Biochemist: The target is the transcriptional repressor NrdR from Escherichia fergusonii: MHCPFCFAVDTKVIDSRLVGEGSSVRRRRQCLVCNERFTTFEVAELVMPRVVKSNDVREPFNEEKLRSGMLRALEKRPVSSDDVEMAISHIKSQLRATGEREVPSKMIGNLVMEQLKKLDKVAYIRFASVYRSFEDIKEFGEEIARLED

The starting minibinder has 66 residues: NEKERNELAAKIFEKFLPTMKKGLKILKELEKKDPKAAKKLKKFLTKQLKAQTKFEKKFFDVSWPR

The two are predicted to dock like this:
């Protein structure tokens, strides 16, 4: 990190501590040139990526759209709302973990299918049939066979 | 209303799935005995799957996964 006083290229960390109940790192730094000391704070940037659709249109990530799609697939299925919210949390965490500013909508669809497969096999098949638009009955049969054991 | 429609769609899919399982089992056996009849059955089952998928697309926002 550059020195804010003399603009020297490098400064050294002399102390680091967790602050804000672990949400931030406070660092004391000293310039190697002018010996001035200063404090910096490091915080996590929690930003959901934008969604790139198949027609190359960008839209913001919409958690309610995600929730609605999952709840439709899970209609009449024996899955608790707590399990659905956990699955949504996992998808959001995976998307943040990419570190990308944009993700293809196909990636989100695949993450949803992974979570539905864990939650309920019938819901998974129902969603996958729409999302993949199976062109061959053999593909559909393979998915059914995979879920039976 | 949209919720009632999705509940109906879910019930229809619940009946559709076992029917398709039976058809696929018959297809597998028929491929050994009569390949021409198996090809016709495969085409029929594929049409049924596509029809069901088109019906389901009315209740999902397909622009979202794509």
């Amino acid at each position: 990190m550059h020195c804010p006083f003399c603009f020297a290229v490098d400064t050294k960390v002399i102390d680091s501590r967790l602050v804000g109940e672990g949400s931030s790192v406070r660092r004391r730094r000293q310039c190697l040139v002018c010996n001035e000391r200063f404090t910096t704070f490091e915080v996590a940037e929690l930003v959901m990526p934008r969604v790139v659709k198949s027609n190359d249109v960008r839209e913001p990530f919409n958690e309610e759209k995600l929730r609605s799609g999952m709840l439709r697939a899970l209609e009449k299925r024996p899955v608790s709302s707590d399990d659905v919210e956990m699955a949504i949390s996992h998808i959001k965490s995976q998307l943040r973990a990419t570190g990308e500013r944009e993700v293809p909508s196909k990636m989100i669809g695949n993450l949803v299918m992974e979570q539905l497969k864990k939650l309920d096999k019938v819901a998974y098949i129902r969603f996958a049939s729409v999302y993949r638009s199976f062109e061959d009955i053999k593909e559909f049969g393979e998915e059914i066979a995979r879920l039976e054991d | 209303n949209e919720k009632e429609r999705n509940e109906l769609a879910a019930k229809i899919f619940e009946k559709f799935l076992p029917t398709m399982k039976k058809g696929l089992k018959i297809l597998k056996e028929l491929e050994k005995k009569d390949p021409k009849a198996a090809k016709k059955l495969k085409k029929f089952l594929t049409k049924q799957l596509k029809a069901q998928t088109k019906f389901e697309k009315k209740f999902f926002d397909v622009s979202w996964p794509r």

Where do they meet?

Structural biologist: The binder's two helices lie against target residues R72 to R77 and V122 to E148. Its C-terminal loop reaches toward the target's K53, S105 and Y131. Every structure and binding outcome here comes from computation, with nothing measured.

Biochemist: What does A10I/E56Y do in the first round?

Structural biologist: Predicted affinity falls sharply, so the starting design remains the incumbent. Originally, A10 in binder helix 1 touches target E75, and E56 in helix 2 forms a salt bridge with target R126. Crowding or losing that charge pair could be responsible, but the variant cannot be placed reliably.

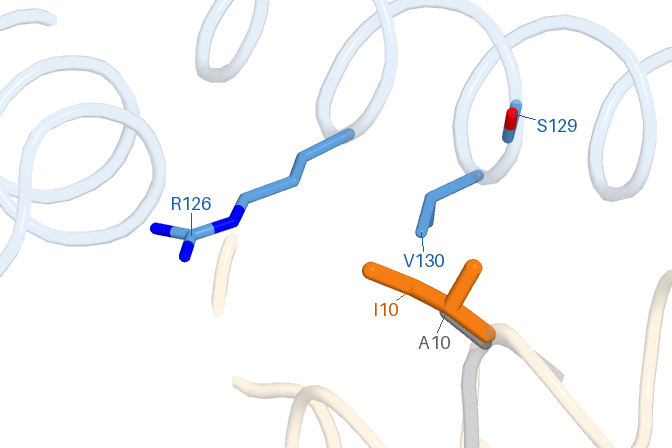
A10I near target R126, S129 and V130, with the old binder overlaid on the new pose, the old side chain gray, the new orange and target residues blue. Only one of the repeated predictions is pictured each time, with dashes for its possible hydrogen bonds; the text follows the consensus of the predictions, so the two can differ.

Biochemist: And K42S/F60L?

Structural biologist: Predicted affinity rises, making this the incumbent. In helix 2, serine largely gives up lysine's contact with target I137. In the loop, leucine keeps phenylalanine's contacts with target R72, A73, R126 and V130, but loses F127. Binder T46 also engages target D136 and I137. Smaller side chains may let the binder settle better, though neither substitution can be credited alone.

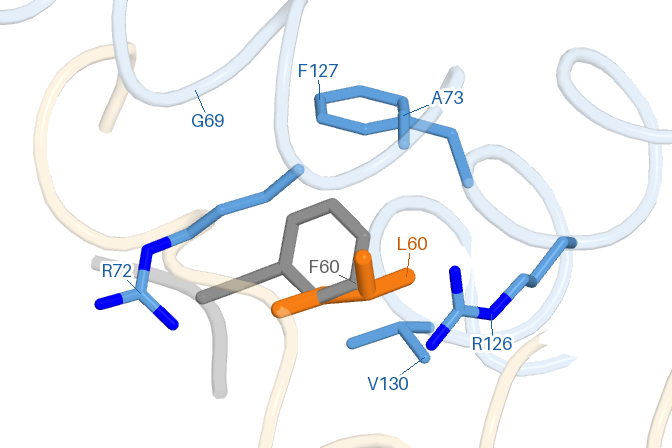
F60L among target R72, A73, R126, F127 and V130.

Biochemist: What about W64E?

Structural biologist: Predicted affinity is essentially unchanged, and the incumbent stays. The loop tryptophan rests against target K65, L66, I108 and V112. Glutamate instead pairs with target K53 and hydrogen-bonds to S54 and S105, so polar contacts apparently compensate for lost packing.

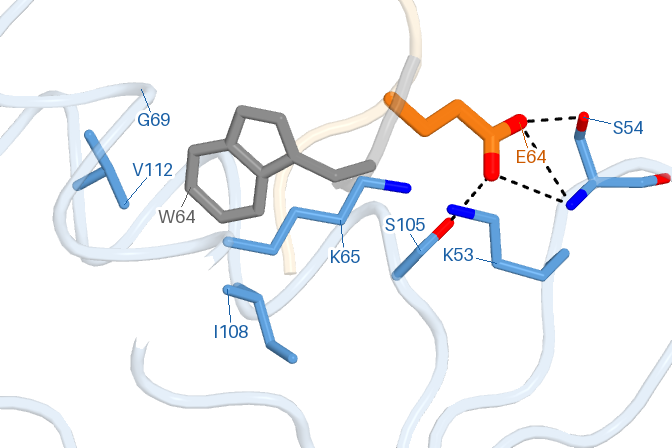
W64E with target K53, S54, K65, S105, I108 and V112.

Biochemist: How does A10E/W64H fare?

Structural biologist: The predicted effect is strongly negative, and both are discarded. Binder E10 gains a salt bridge to target K76 but also sits against the acidic E75. Histidine leaves tryptophan's hydrophobic patch for target S68, G69 and R72, while binder N6 loses its hydrogen bond to target R126. Either substitution could be at fault.

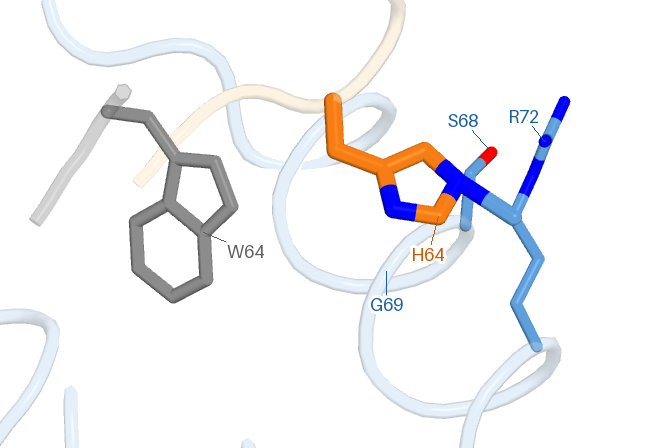
W64H near target S68, G69 and R72, with the old binder overlaid on the new pose.

Biochemist: What happens with P65L?

Structural biologist: Predicted affinity increases, and leucine joins the incumbent. It keeps the loop proline's contacts with target G109 and Y131, adds I108 and F127, and hydrogen-bonds through its backbone to S105. The benefit might come from extra packing or from freeing the backbone of proline's ring.

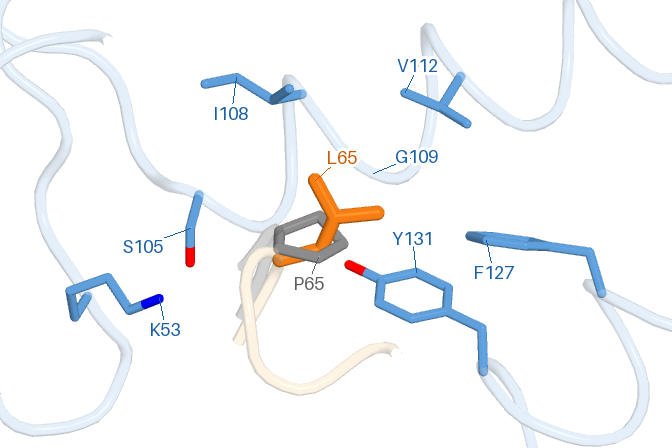
P65L beside target S105, I108, G109, F127 and Y131.

Biochemist: And S42T/D61G?

Structural biologist: Predicted affinity decreases slightly, so neither is kept. Before and after, binder position 42 only grazes target I137, and loop position 61 only grazes target R72. Those contacts do not explain the dip.

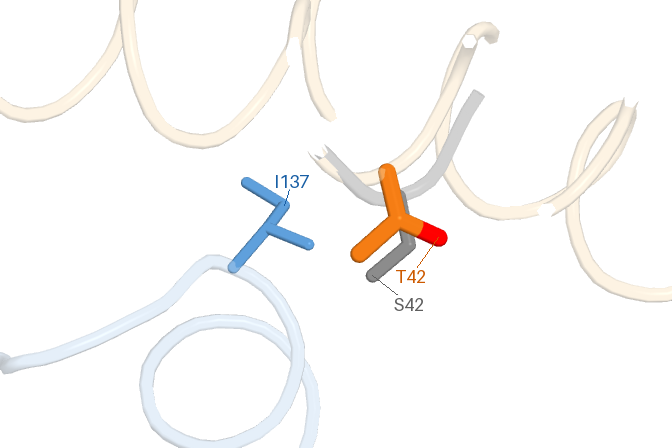
S42T beside target I137.

Biochemist: What comes of E14P/L65A?

Structural biologist: The predicted effect is negative, and the incumbent stands. Binder E14 loses its salt bridge to target R77, and proline may distort helix 1. Alanine at 65 retains target Y131 but gives up leucine's other contacts. This round cannot separate the two effects.

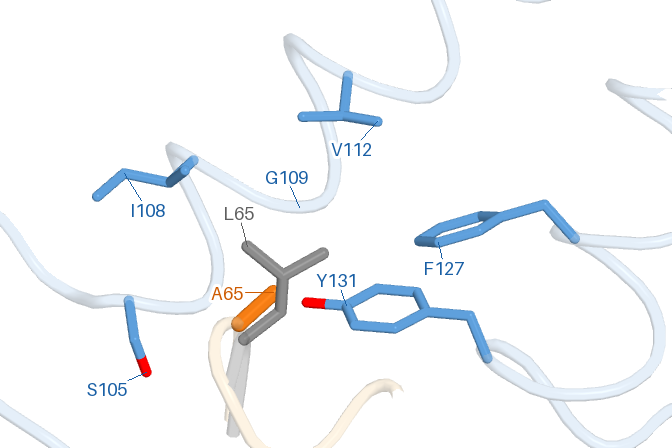
L65A with target S105, I108, F127 and Y131.

Biochemist: How about F13E?

Structural biologist: Predicted affinity falls steeply, so phenylalanine stays. Its ring projects from helix 1 onto target I125 and R126. Glutamate instead touches target V122 and pairs with R77, while binder N6 loses hydrogen bonds to target R72 and R126. A new salt bridge seems a poor replacement for a hydrophobic anchor that positions the helix.

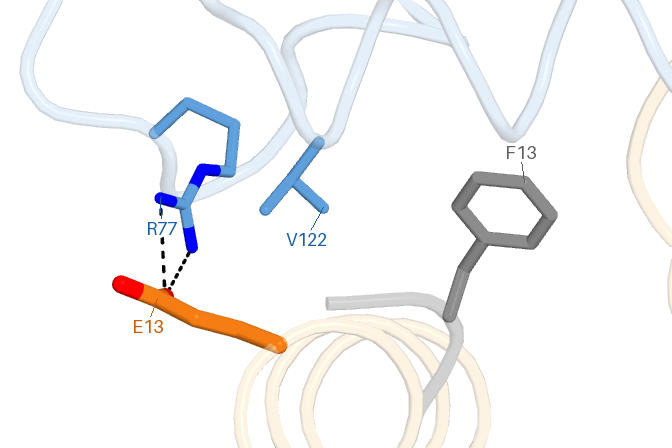
F13E near target R77 and V122, with the old binder overlaid on the new pose.

Biochemist: What does E14A do?

Structural biologist: Predicted affinity holds steady, and the incumbent is retained. Alanine loses the salt bridge and only brushes target R77 and V122, suggesting that this charge pair contributes little overall.

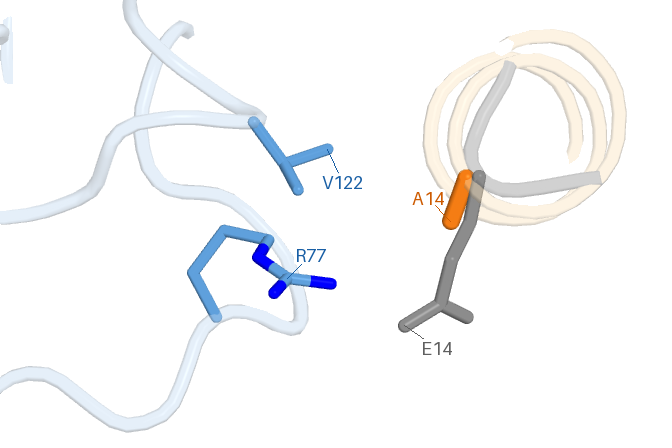
E14A beside target R77 and V122.

Biochemist: And L65A by itself?

Structural biologist: The predicted effect is neutral, so the incumbent keeps leucine. Alanine holds target Y131 while shedding I108, G109 and F127. That suggests P65L helps more by removing proline than by adding bulk. With E14A also neutral, proline becomes the likely problem in E14P/L65A.

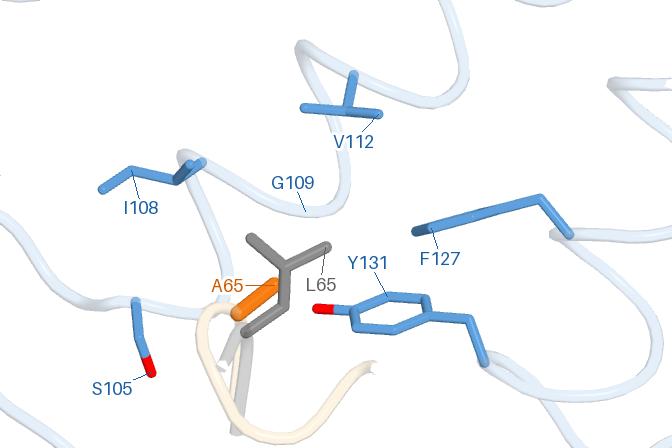
L65A among target I108, G109, F127 and Y131.

Biochemist: What about L65A/R66Q?

Structural biologist: Predicted affinity rises, and both enter the incumbent. Alanine again holds target Y131. At the binder's terminus, arginine's hydrogen bonds to target K53, V130 and Y131 give way to glutamine lying against Y131, while the backbone bond to S105 persists. Since L65A alone is neutral, R66Q appears responsible, at least alongside alanine. A shorter, uncharged side chain may fit better against the tyrosine ring.

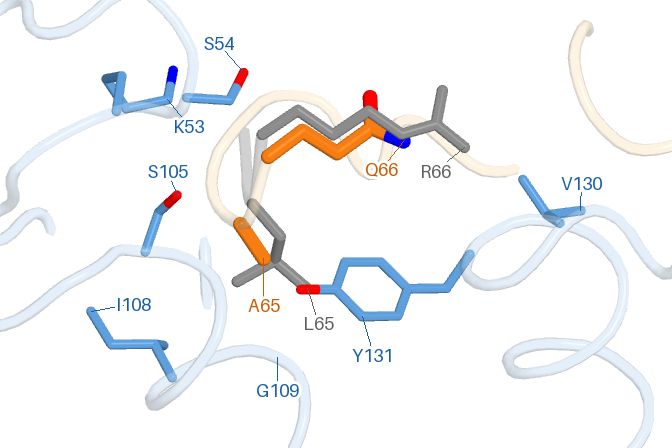
L65A/R66Q with target K53, S105, V130 and Y131.

Biochemist: How does T19A/V62I turn out?

Structural biologist: Predicted affinity decreases, and both are dropped. Position 19 in binder helix 1 has no consistent target contact either way. In the loop, isoleucine meets the same target residues as valine: F127, V130 and Y131. Binder Q66 loses its packing against that tyrosine, perhaps because the added bulk shifts the loop, but the cause is uncertain.

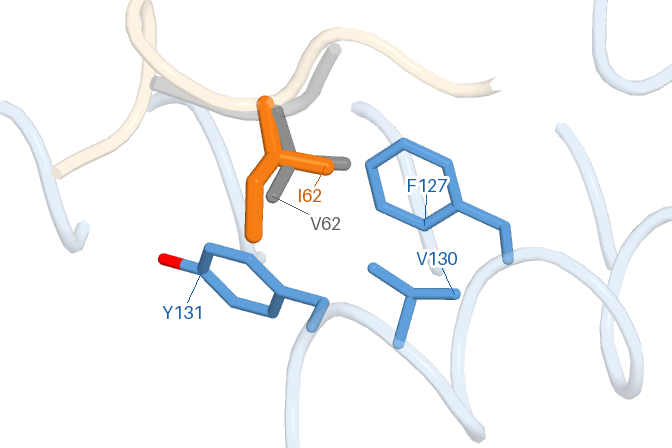
V62I against target F127, V130 and Y131.

Biochemist: And T53Q/L60W?

Structural biologist: There is little change in predicted affinity, so neither carries forward. Where threonine in helix 2 scarcely reaches the target, glutamine contacts its S129, S133 and F134. Tryptophan adds target F127 to leucine's contacts, but binder V62 loses target F127 and Y131. The gains and losses may cancel.

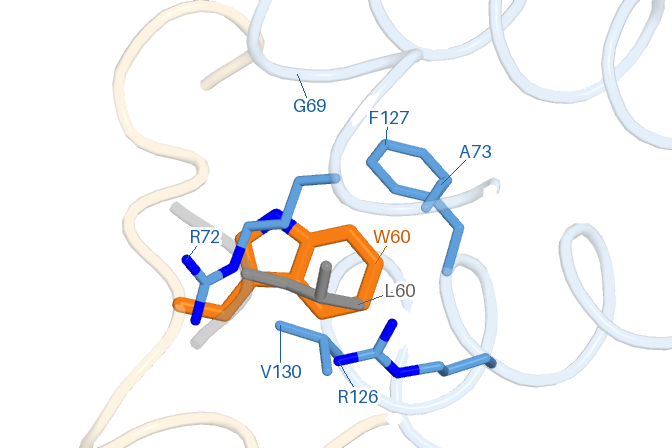
L60W among target R72, A73, R126, F127 and V130.

Biochemist: What happens with F13W/S63Y?

Structural biologist: The predicted effect is heavily negative, leaving the incumbent in place. Tryptophan keeps target I125 and R126 and reaches F140. In the loop, tyrosine trades a backbone hydrogen bond with target K53 for packing against K65 and I108. Binder L60 and V62 lose contact with target V130 and F127, respectively, so the larger rings may unseat the loop, though neither can be blamed alone.

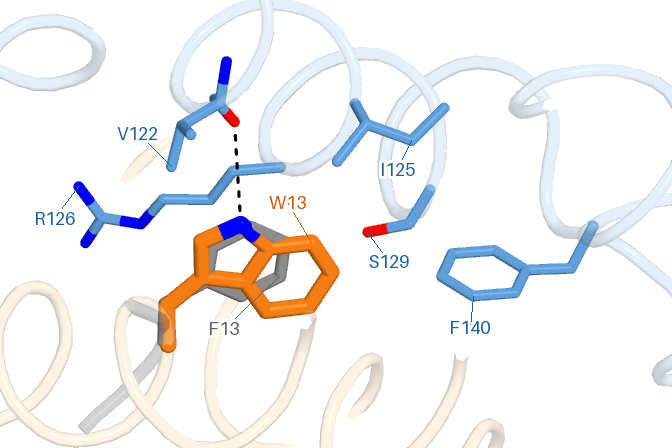
F13W beside target V122, I125, R126 and F140.

Biochemist: Which design is best overall?

Structural biologist: Predicted affinity increases greatly over the start with K42S/F60L/P65A/R66Q, and its modelled interface is confident. That design is the best: NEKERNELAAKIFEKFLPTMKKGLKILKELEKKDPKAAKKLSKFLTKQLKAQTKFEKKFLDVSWAQ

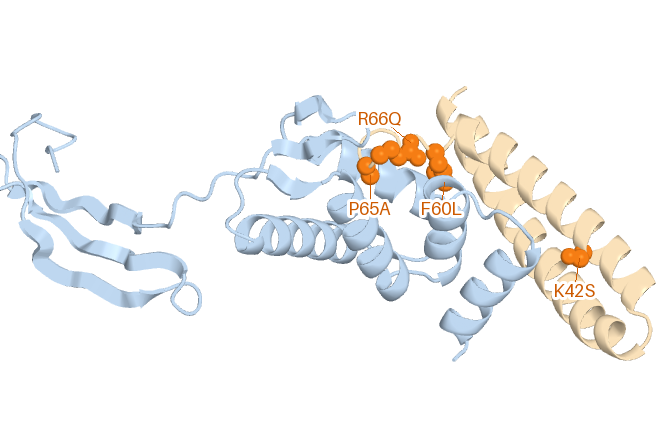
The whole final complex, with the target pale blue, the binder pale orange and side chains that differ from the start as orange spheres.

Biochemist: So what does this target want from a binder?

Structural biologist: The predictions favor hydrophobic side chains of the appropriate size, most clearly phenylalanine at binder position 13, against target V122, I125 and R126. Binder L17, M20, L24, L45 and L49 cover the patch around target I137 and F140, although no round varies them.

In the binder's loop, they favor L60 and V62 around target V130, serine at 63 with its backbone bonded to target K53, and alanine at 65 with glutamine at 66 against target Y131. Position 64 accepts either tryptophan's packing or glutamate's polar contacts. Serine at 42 is favored together with L60, while the salt bridge from binder E14 looks optional.

They disfavor glutamate at binder position 13 and probably proline at 14 or 65. Paired substitutions also suggest caution about enlarging binder A10, F13, V62 or S63, placing histidine at 64, or removing the charge pair between binder E56 and target R126. Extra contacts alone do not reliably raise predicted affinity, especially when neighboring residues lose theirs.